Biochemist: The target is bacterial DNA primase: MEPQVIHLDIAKMPLTDFMKALGQEHPVAADGDLRIYNSPYDSSAKGTMVINVRTNLWRDTKSGANGGIYDLAYEMTGCANKSELNRYIAGEMNALQKKQLKAEEKTEPPKPKRKMRL

The starting nanobody, numbered sequentially along its chain, is: ELQLVESGGGLVQAGGSLTVSCAASGFLLRHFYMGWSRQAPGKERELVAGINVFGGADYADTVKGRFTISRDNAKNTLYLQMNSLKPEDTAMYYCARPRGGRGMNDLSSWYWGQGTQVTVSG

Folding the sequences together gives this model.
């Protein structure tokens, strides 16, 4: 059974999880509610993406671009249509979720052995 | 660092076919709109083909039905198959990517490769 990512409220998905889907597993710095990343769409812009994990909003300190998850998906894809943006985000988050479930299965501790009772 | 490296250009007779390729590095193709542009001597650069993140392709009217854009996300490579080539298709062909959604309508702002020359004789 595959997880049903389409049941998630995309607008409430953490931007930090979306950054993992975009290939940035960890921020390059953190300070309080802020997480600092390299730009996922401007490969020359290092340390310019600021995400506030409390508000779930981002800002690009180089360009001044800002917003939520739909705005970031727009900067990635150029798709201005909300339905296309939903499809893109859901597809990337579903792929991330599958990847994380496989990693968790690989690292789960073995079940404790049970001794036979007589 | 972002790089776009075109290859596969050459000399071909009118009516012939040629495929050009673009190897991308520093980003993953699957997340971006990608395009092929061309520039002939003394002419403005024009976008001849584009492909969105879902594989939907758009073409300039001058190449529609003859050119096919495609990508291989596993190889991070963009392709342009050119069939029924005409002398007026002679140009330098460039792989291109927008800087972001804000730059979609400003082709001059896109990231560009060095180009590969296509020359159609006859």
């Amino acid at each position: 059974m595959e997880p049903q990512v389409i049941h998630l409220d995309i607008a409430k998905m953490p931007l930090t999880d979306f950054m993992k889907a975009l290939g940035q597993e960890h921020p390059v710095a953190a300070d309080g509610d802020l997480r600092i990343y390299n730009s996922p769409y401007d490969s020359s812009a290092k340390g310019t993406m600021v995400i506030n994990v409390r508000t779930n909003l981002w800002r690009d300190t180089k360009s001044g671009a800002n917003g939520g998850i739909y705005d970031l998906a727009y900067e990635m894809t150029g798709c201005a249509n909300k339905s296309e943006l939903n499809r893109y985000i859901a597809g990337e988050m579903n792929a991330l979720q599958k990847k994380q479930l496989k990693a968790e299965e690989k690292t789960e501790p073995p079940k404790p052995k049970r001794k036979m009772r007589l | 660092e972002l790089q776009l490296v075109e290859s596969g250009g050459g000399l071909v007779q009118a009516g012939g076919s040629l495929t050009v390729s673009c190897a991308a590095s520093g980003f993953l193709l699957r997340h971006f709109y990608m395009g092929w542009s061309r520039q002939a001597p003394g002419k403005e650069r024009e976008l001849v083909a584009g492909i969105n993140v879902f594989g939907g392709a758009d073409y300039a009217d001058t190449v529609k039905g003859r050119f096919t854009i495609s990508r291989d996300n596993a190889k991070n490579t963009l392709y342009l198959q050119m069939n029924s080539l005409k002398p007026e298709d002679t140009a330098m062909y460039y792989c291109a990517r927008p800087r972001g959604g804000r730059g979609m309508n400003d082709l001059s702002s896109w990231y560009w490769g060095q180009g590969t020359q296509v020359t159609v004789s006859g």

Structural biologist: All the structures and binding effects we discuss are computed predictions, not laboratory measurements.

Biochemist: What do the binder replacements H31R, R99M and N105G do?

Structural biologist: They give a predicted loss. Originally, binder H31 rests against target L22, M76 and E92 and hydrogen-bonds to Y88, while binder R99 forms a salt bridge with target D42. Binder N105 has no stable contact. The variant cannot be placed reliably, so its contacts are unknown.

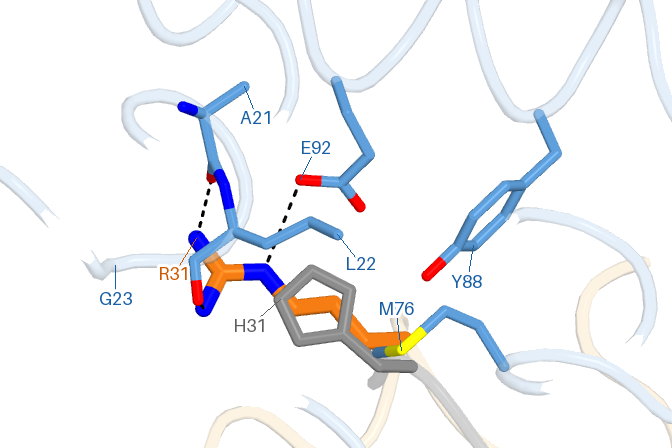
H31R near target L22, Y88 and E92, with the old side chain gray, the new one orange and target residues blue. Only one of the repeated predictions is pictured each time, with dashes for its possible hydrogen bonds; some don't hold up in repeat predictions, and the text doesn't count them.

Biochemist: What about R99M with G101A?

Structural biologist: The model finds this much less likely to bind. Methionine cannot keep the salt bridge, and alanine adds a methyl where the binder's CDR3 backbone hydrogen-bonds to target Y74 and E75. No dependable structure emerges to separate their effects.

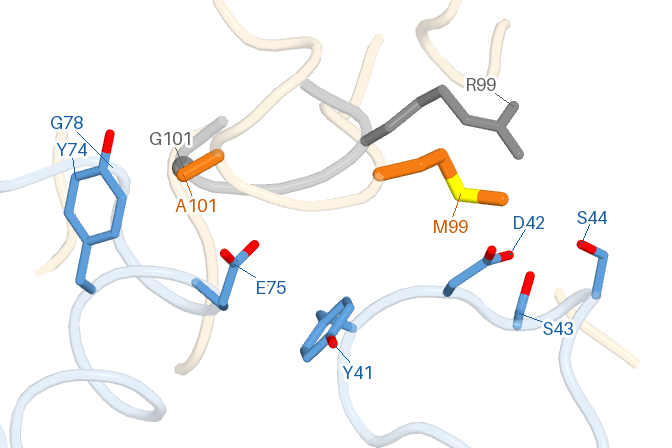
G101A and R99M near target D42, Y74 and E75.

Biochemist: And H31R, R99M and S108E?

Structural biologist: A poorer predicted binder. Binder R31 reaches the backbone of target A21 and L22 and pairs with E92, but M99 only grazes target Y41, D42 and S43. Position 108 makes no lasting contact either way. Losing the D42 salt bridge may outweigh the new bonds here.

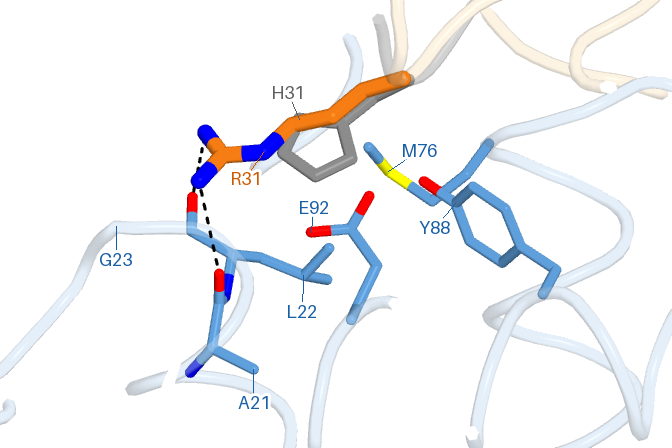
H31R beside target A21, L22 and E92.

Biochemist: How does H31R fare with G101A?

Structural biologist: It brings a large predicted gain and becomes the working design. Longer than histidine and positively charged, binder R31 hydrogen-bonds to the backbone of target A21 and L22 and forms a salt bridge with E92, while its own backbone bonds to Y88. Binder A101 nestles against target Y74 and E75, keeping backbone bonds to E75.

Elsewhere, binder V53 meets target Y88, and binder R99 and Y111 bond to target S44, though binder M104 loosens from target G78. Both replacements also appear in losing variants, so the benefit probably depends on the combination.

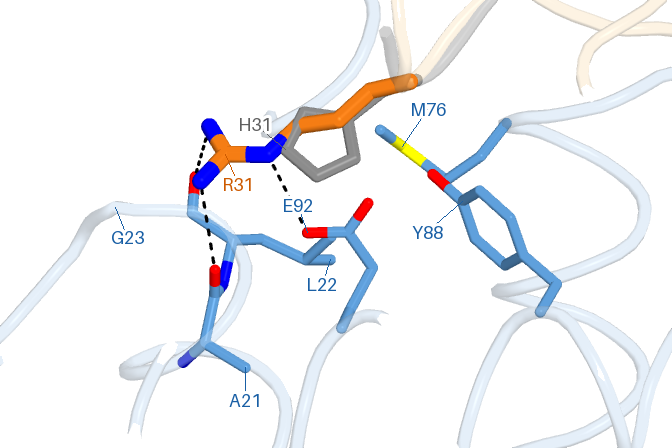
H31R among target A21, L22, Y88 and E92.

Biochemist: From there, what do R30K, F54Y and R102L do?

Structural biologist: The modelled interface deteriorates sharply, leaving no trustworthy placement. Lysine shortens binder R30's reach toward its salt-bridge partner, target E92. Tyrosine adds a hydroxyl where binder F54 lies against target E84, R87 and Y88. Leucine cannot reproduce binder R102's hydrogen bond to the target S63 backbone. Any of these could matter.

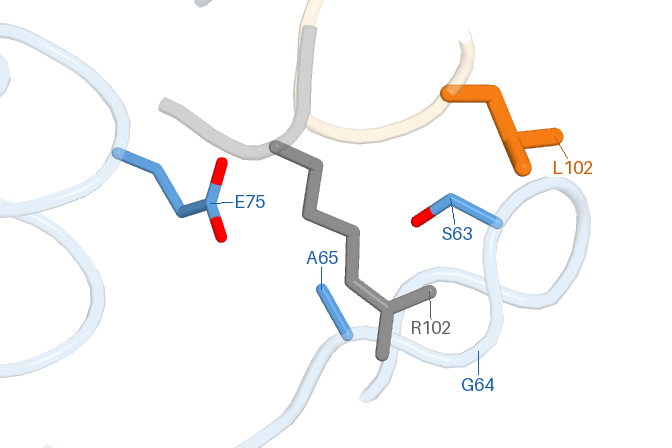
R102L laid onto the earlier design's pose, near target S63, A65 and E75.

Biochemist: What happens with R30Y and P98A?

Structural biologist: A large predicted loss. Binder P98 only brushes target Y41 but may stiffen CDR3, and tyrosine at 30 removes the charge facing target E92. With the complex unresolved, both explanations are tentative.

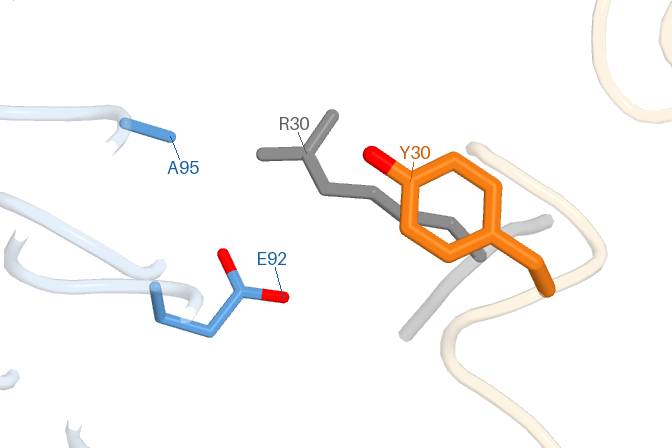
R30Y near target E92 and A95.

Biochemist: And the step with R102T and M104L?

Structural biologist: It gives a much poorer predicted binder. Binder R102 bonds to the target S63 backbone and leans on A65, whereas the shorter T102 merely skims target E75. Either residue at 104 hardly meets target G78, so lost reach at 102 seems the likelier cause.

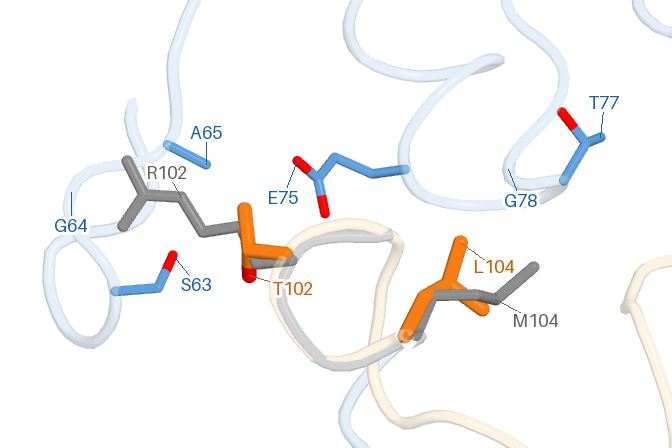
R102T and M104L near target S63, A65, E75 and G78.

Biochemist: How about V53N, R99F and Y111S?

Structural biologist: Binding becomes far less likely, by the model, and the orientation is uncertain. Asparagine puts a polar group where binder V53 touches target T77 and Y88. The other replacements probably dismantle the polar network linking binder R99 and Y111 to the target's D42 to S44 loop.

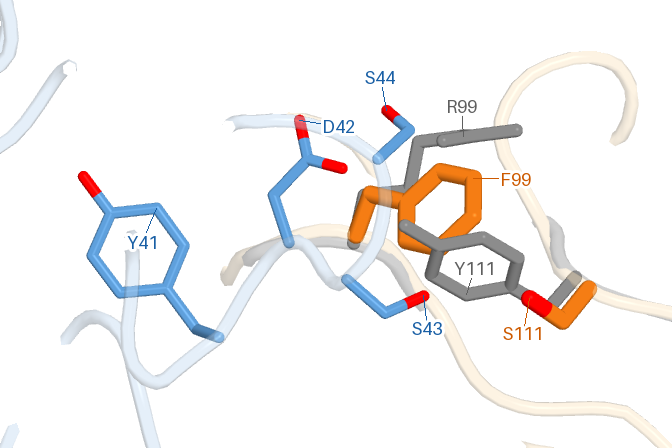
R99F and Y111S beside target D42, S43 and S44.

Biochemist: What of V53Q, F54D and A101L?

Structural biologist: A steep predicted loss, with no reliable complex. Two hydrophobic binder residues facing target Y88 become polar, and aspartate may repel target E84. Leucine could also be too bulky for alanine's place against target Y74 and E75.

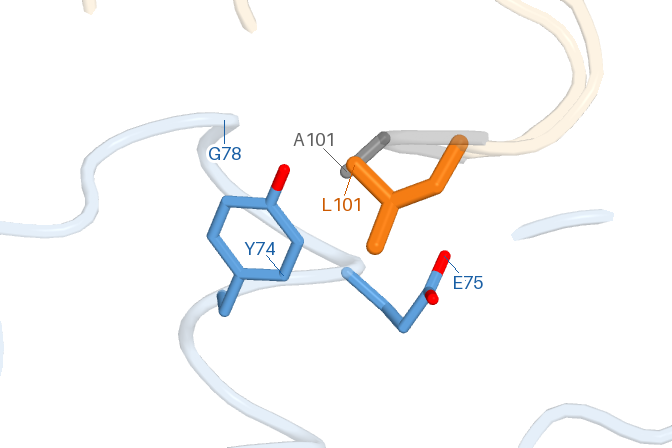
A101L superimposed on the earlier design's pose, near target Y74, E75 and G78.

Biochemist: And R31P with F54M?

Structural biologist: The modelled interface deteriorates badly. Proline lacks both arginine's charged group and a backbone hydrogen-bond donor, while methionine removes the flat ring beside target R87 and Y88. The new arrangement is too uncertain to apportion blame.

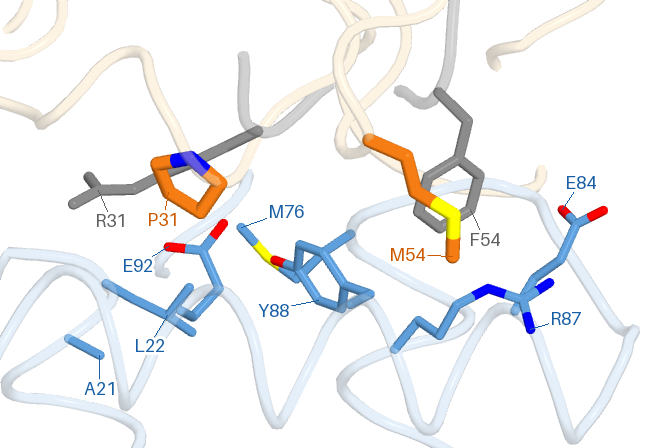
R31P and F54M near target L22, R87, Y88 and E92.

Biochemist: What does R99M do alongside R102H?

Structural biologist: The modelled interface improves, making this the working design. Binder M99 trades the salt bridge and the bond to target S44 for packing against D42 and S43. Binder H102 gives up arginine's contacts to sit against target Y41, S63 and E75, hydrogen-bonding to E75. These contacts may compensate for binder Y111 also losing its bonds to target D42 and S43, but neither replacement is isolated.

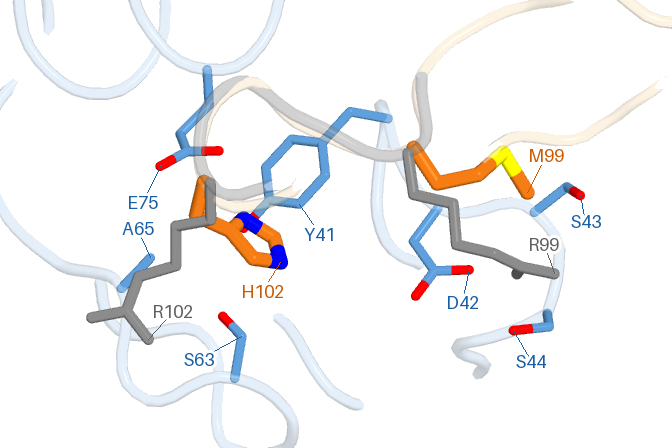
R102H and R99M among target Y41, D42, S43, S63 and E75.

Biochemist: What follows from R31H and M99R?

Structural biologist: A far poorer predicted binder, without a settled position on the target. Histidine probably cannot maintain R31's polar links to target A21, L22 and E92. Since binder R99 serves well in an earlier working design, I suspect position 31 more.

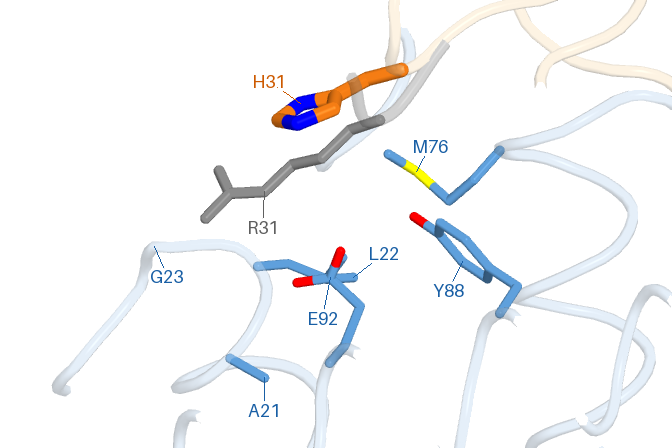
R31H near target A21, L22 and E92.

Biochemist: And F54H with M99L?

Structural biologist: A large predicted loss. A smaller, more polar ring may suit target R87 and Y88 poorly, and branched leucine may fit target D42 and S43 less easily than flexible methionine. There is no credible structure to check either idea.

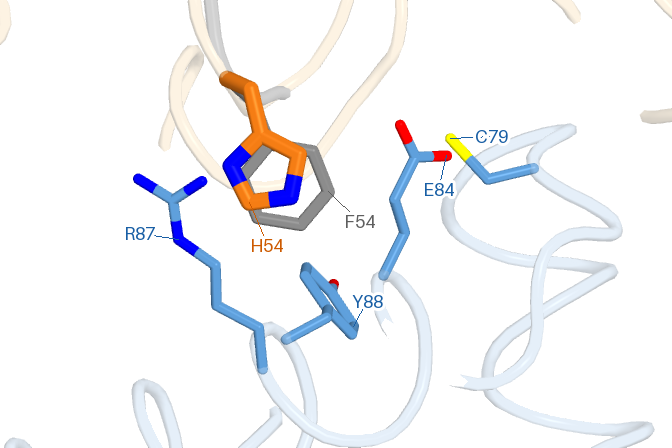
F54H overlaid on the earlier design's pose, beside target E84, R87 and Y88.

Biochemist: How do R31V, H102L and M104V fare?

Structural biologist: The model rates binding much less likely and finds no convincing fit. Hydrocarbon side chains at 31 and 102 cannot supply the polar bonds to target E92 and E75. Binder M104 only grazes target T77 and G78, so it probably matters less.

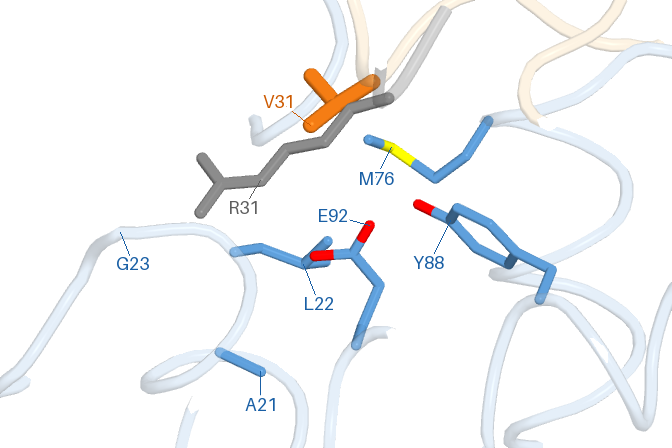
R31V near target L22, Y88 and E92.

Biochemist: What about A101G and H102R?

Structural biologist: The modelled interface deteriorates greatly. Binder G101 makes backbone bonds to target Y74 and E75 but loses alanine's packing, and may loosen the loop. Binder R102 returns to target S63 and A65, abandoning histidine's bonds to E75. Renewed contact between binder M104 and target G78 apparently cannot compensate.

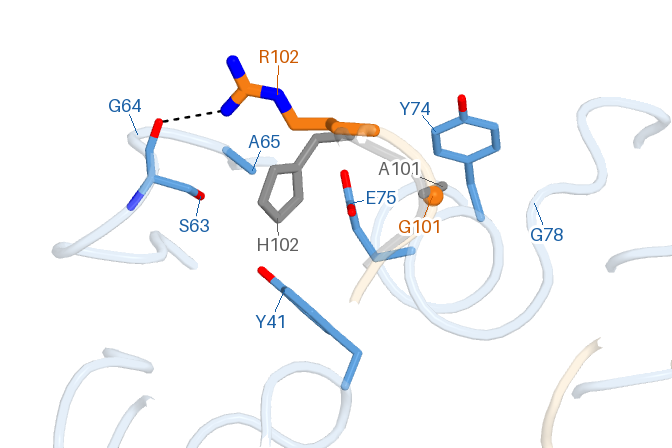
H102R and A101G near target S63, A65, Y74 and E75.

Biochemist: What comes of R30S with F54N?

Structural biologist: A much poorer predicted binder. Serine cannot make binder R30's salt bridge to target E92, and asparagine lacks the broad ring that binder F54 lays against target E84, R87 and Y88. Either may be responsible, as the variant has no dependable placement.

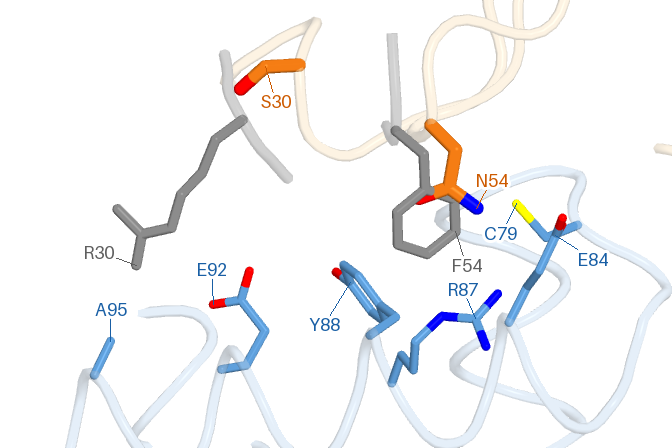
F54N and R30S near target E84, R87, Y88 and E92.

Biochemist: And the step combining Y33P, G56S and H102R?

Structural biologist: A predicted gain, and all three enter the working design. Binder Y33 only brushes target M76 and T77, whereas P33 settles against T77 and may steady CDR1. Position 56 has no stable contact before or after. Binder R102 again exchanges histidine's contacts for target S63 and A65. That hints that removing alanine drives the earlier loss with A101G and H102R, though no single replacement earns the credit here.

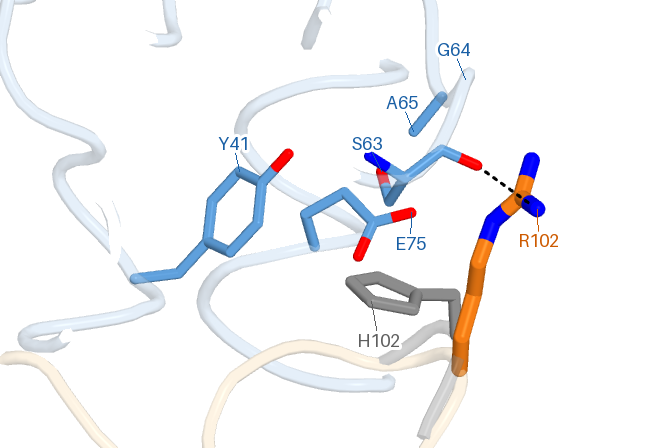
H102R among target Y41, S63, A65 and E75.

Biochemist: Which design is best overall?

Structural biologist: This working design, which carries H31R, Y33P, G56S, R99M and G101A. It is a far better predicted binder than the start, and its interface is modelled with confidence. Its sequence is: ELQLVESGGGLVQAGGSLTVSCAASGFLLRRFPMGWSRQAPGKERELVAGINVFGSADYADTVKGRFTISRDNAKNTLYLQMNSLKPEDTAMYYCARPMGARGMNDLSSWYWGQGTQVTVSG

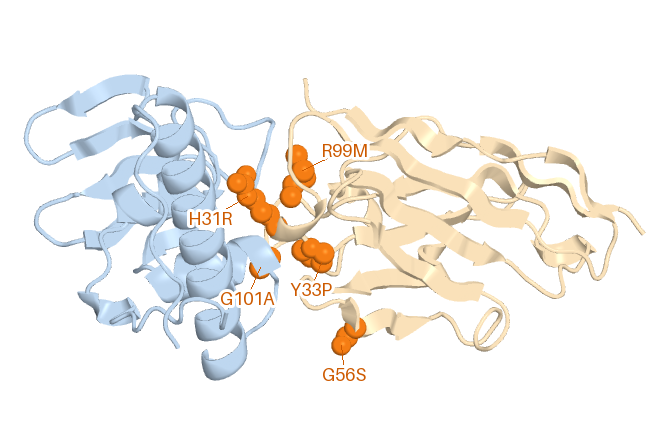
The whole final complex, with the target pale blue, the binder pale orange and side chains that differ from the start as orange spheres.

Biochemist: So what does this target want from a binder?

Structural biologist: The predictions favor arginines at binder positions 30 and 31, both pairing with target E92, with R31 also reaching the target backbone at A21 and L22. They favor hydrophobic binder residues nearby: F32 against target Y41 and M76, P33 and V53 against target T77, and F54 against target E84, R87 and Y88.

In CDR3, binder R97 bonds to the target Y41 backbone, and a small alanine at 101 fits against target Y74 and E75. Binder position 102 suits arginine or histidine, which can hydrogen-bond to target S63 or E75, respectively. Position 99 accepts arginine or methionine beside target D42, apparently depending on its neighbors.

Because the replacements come in groups, the warnings are inferences. The predictions disfavor giving up either CDR1 arginine, making binder position 53 polar, exchanging the phenylalanine at 54, using glycine or bulky leucine at 101, and putting leucine or threonine at 102.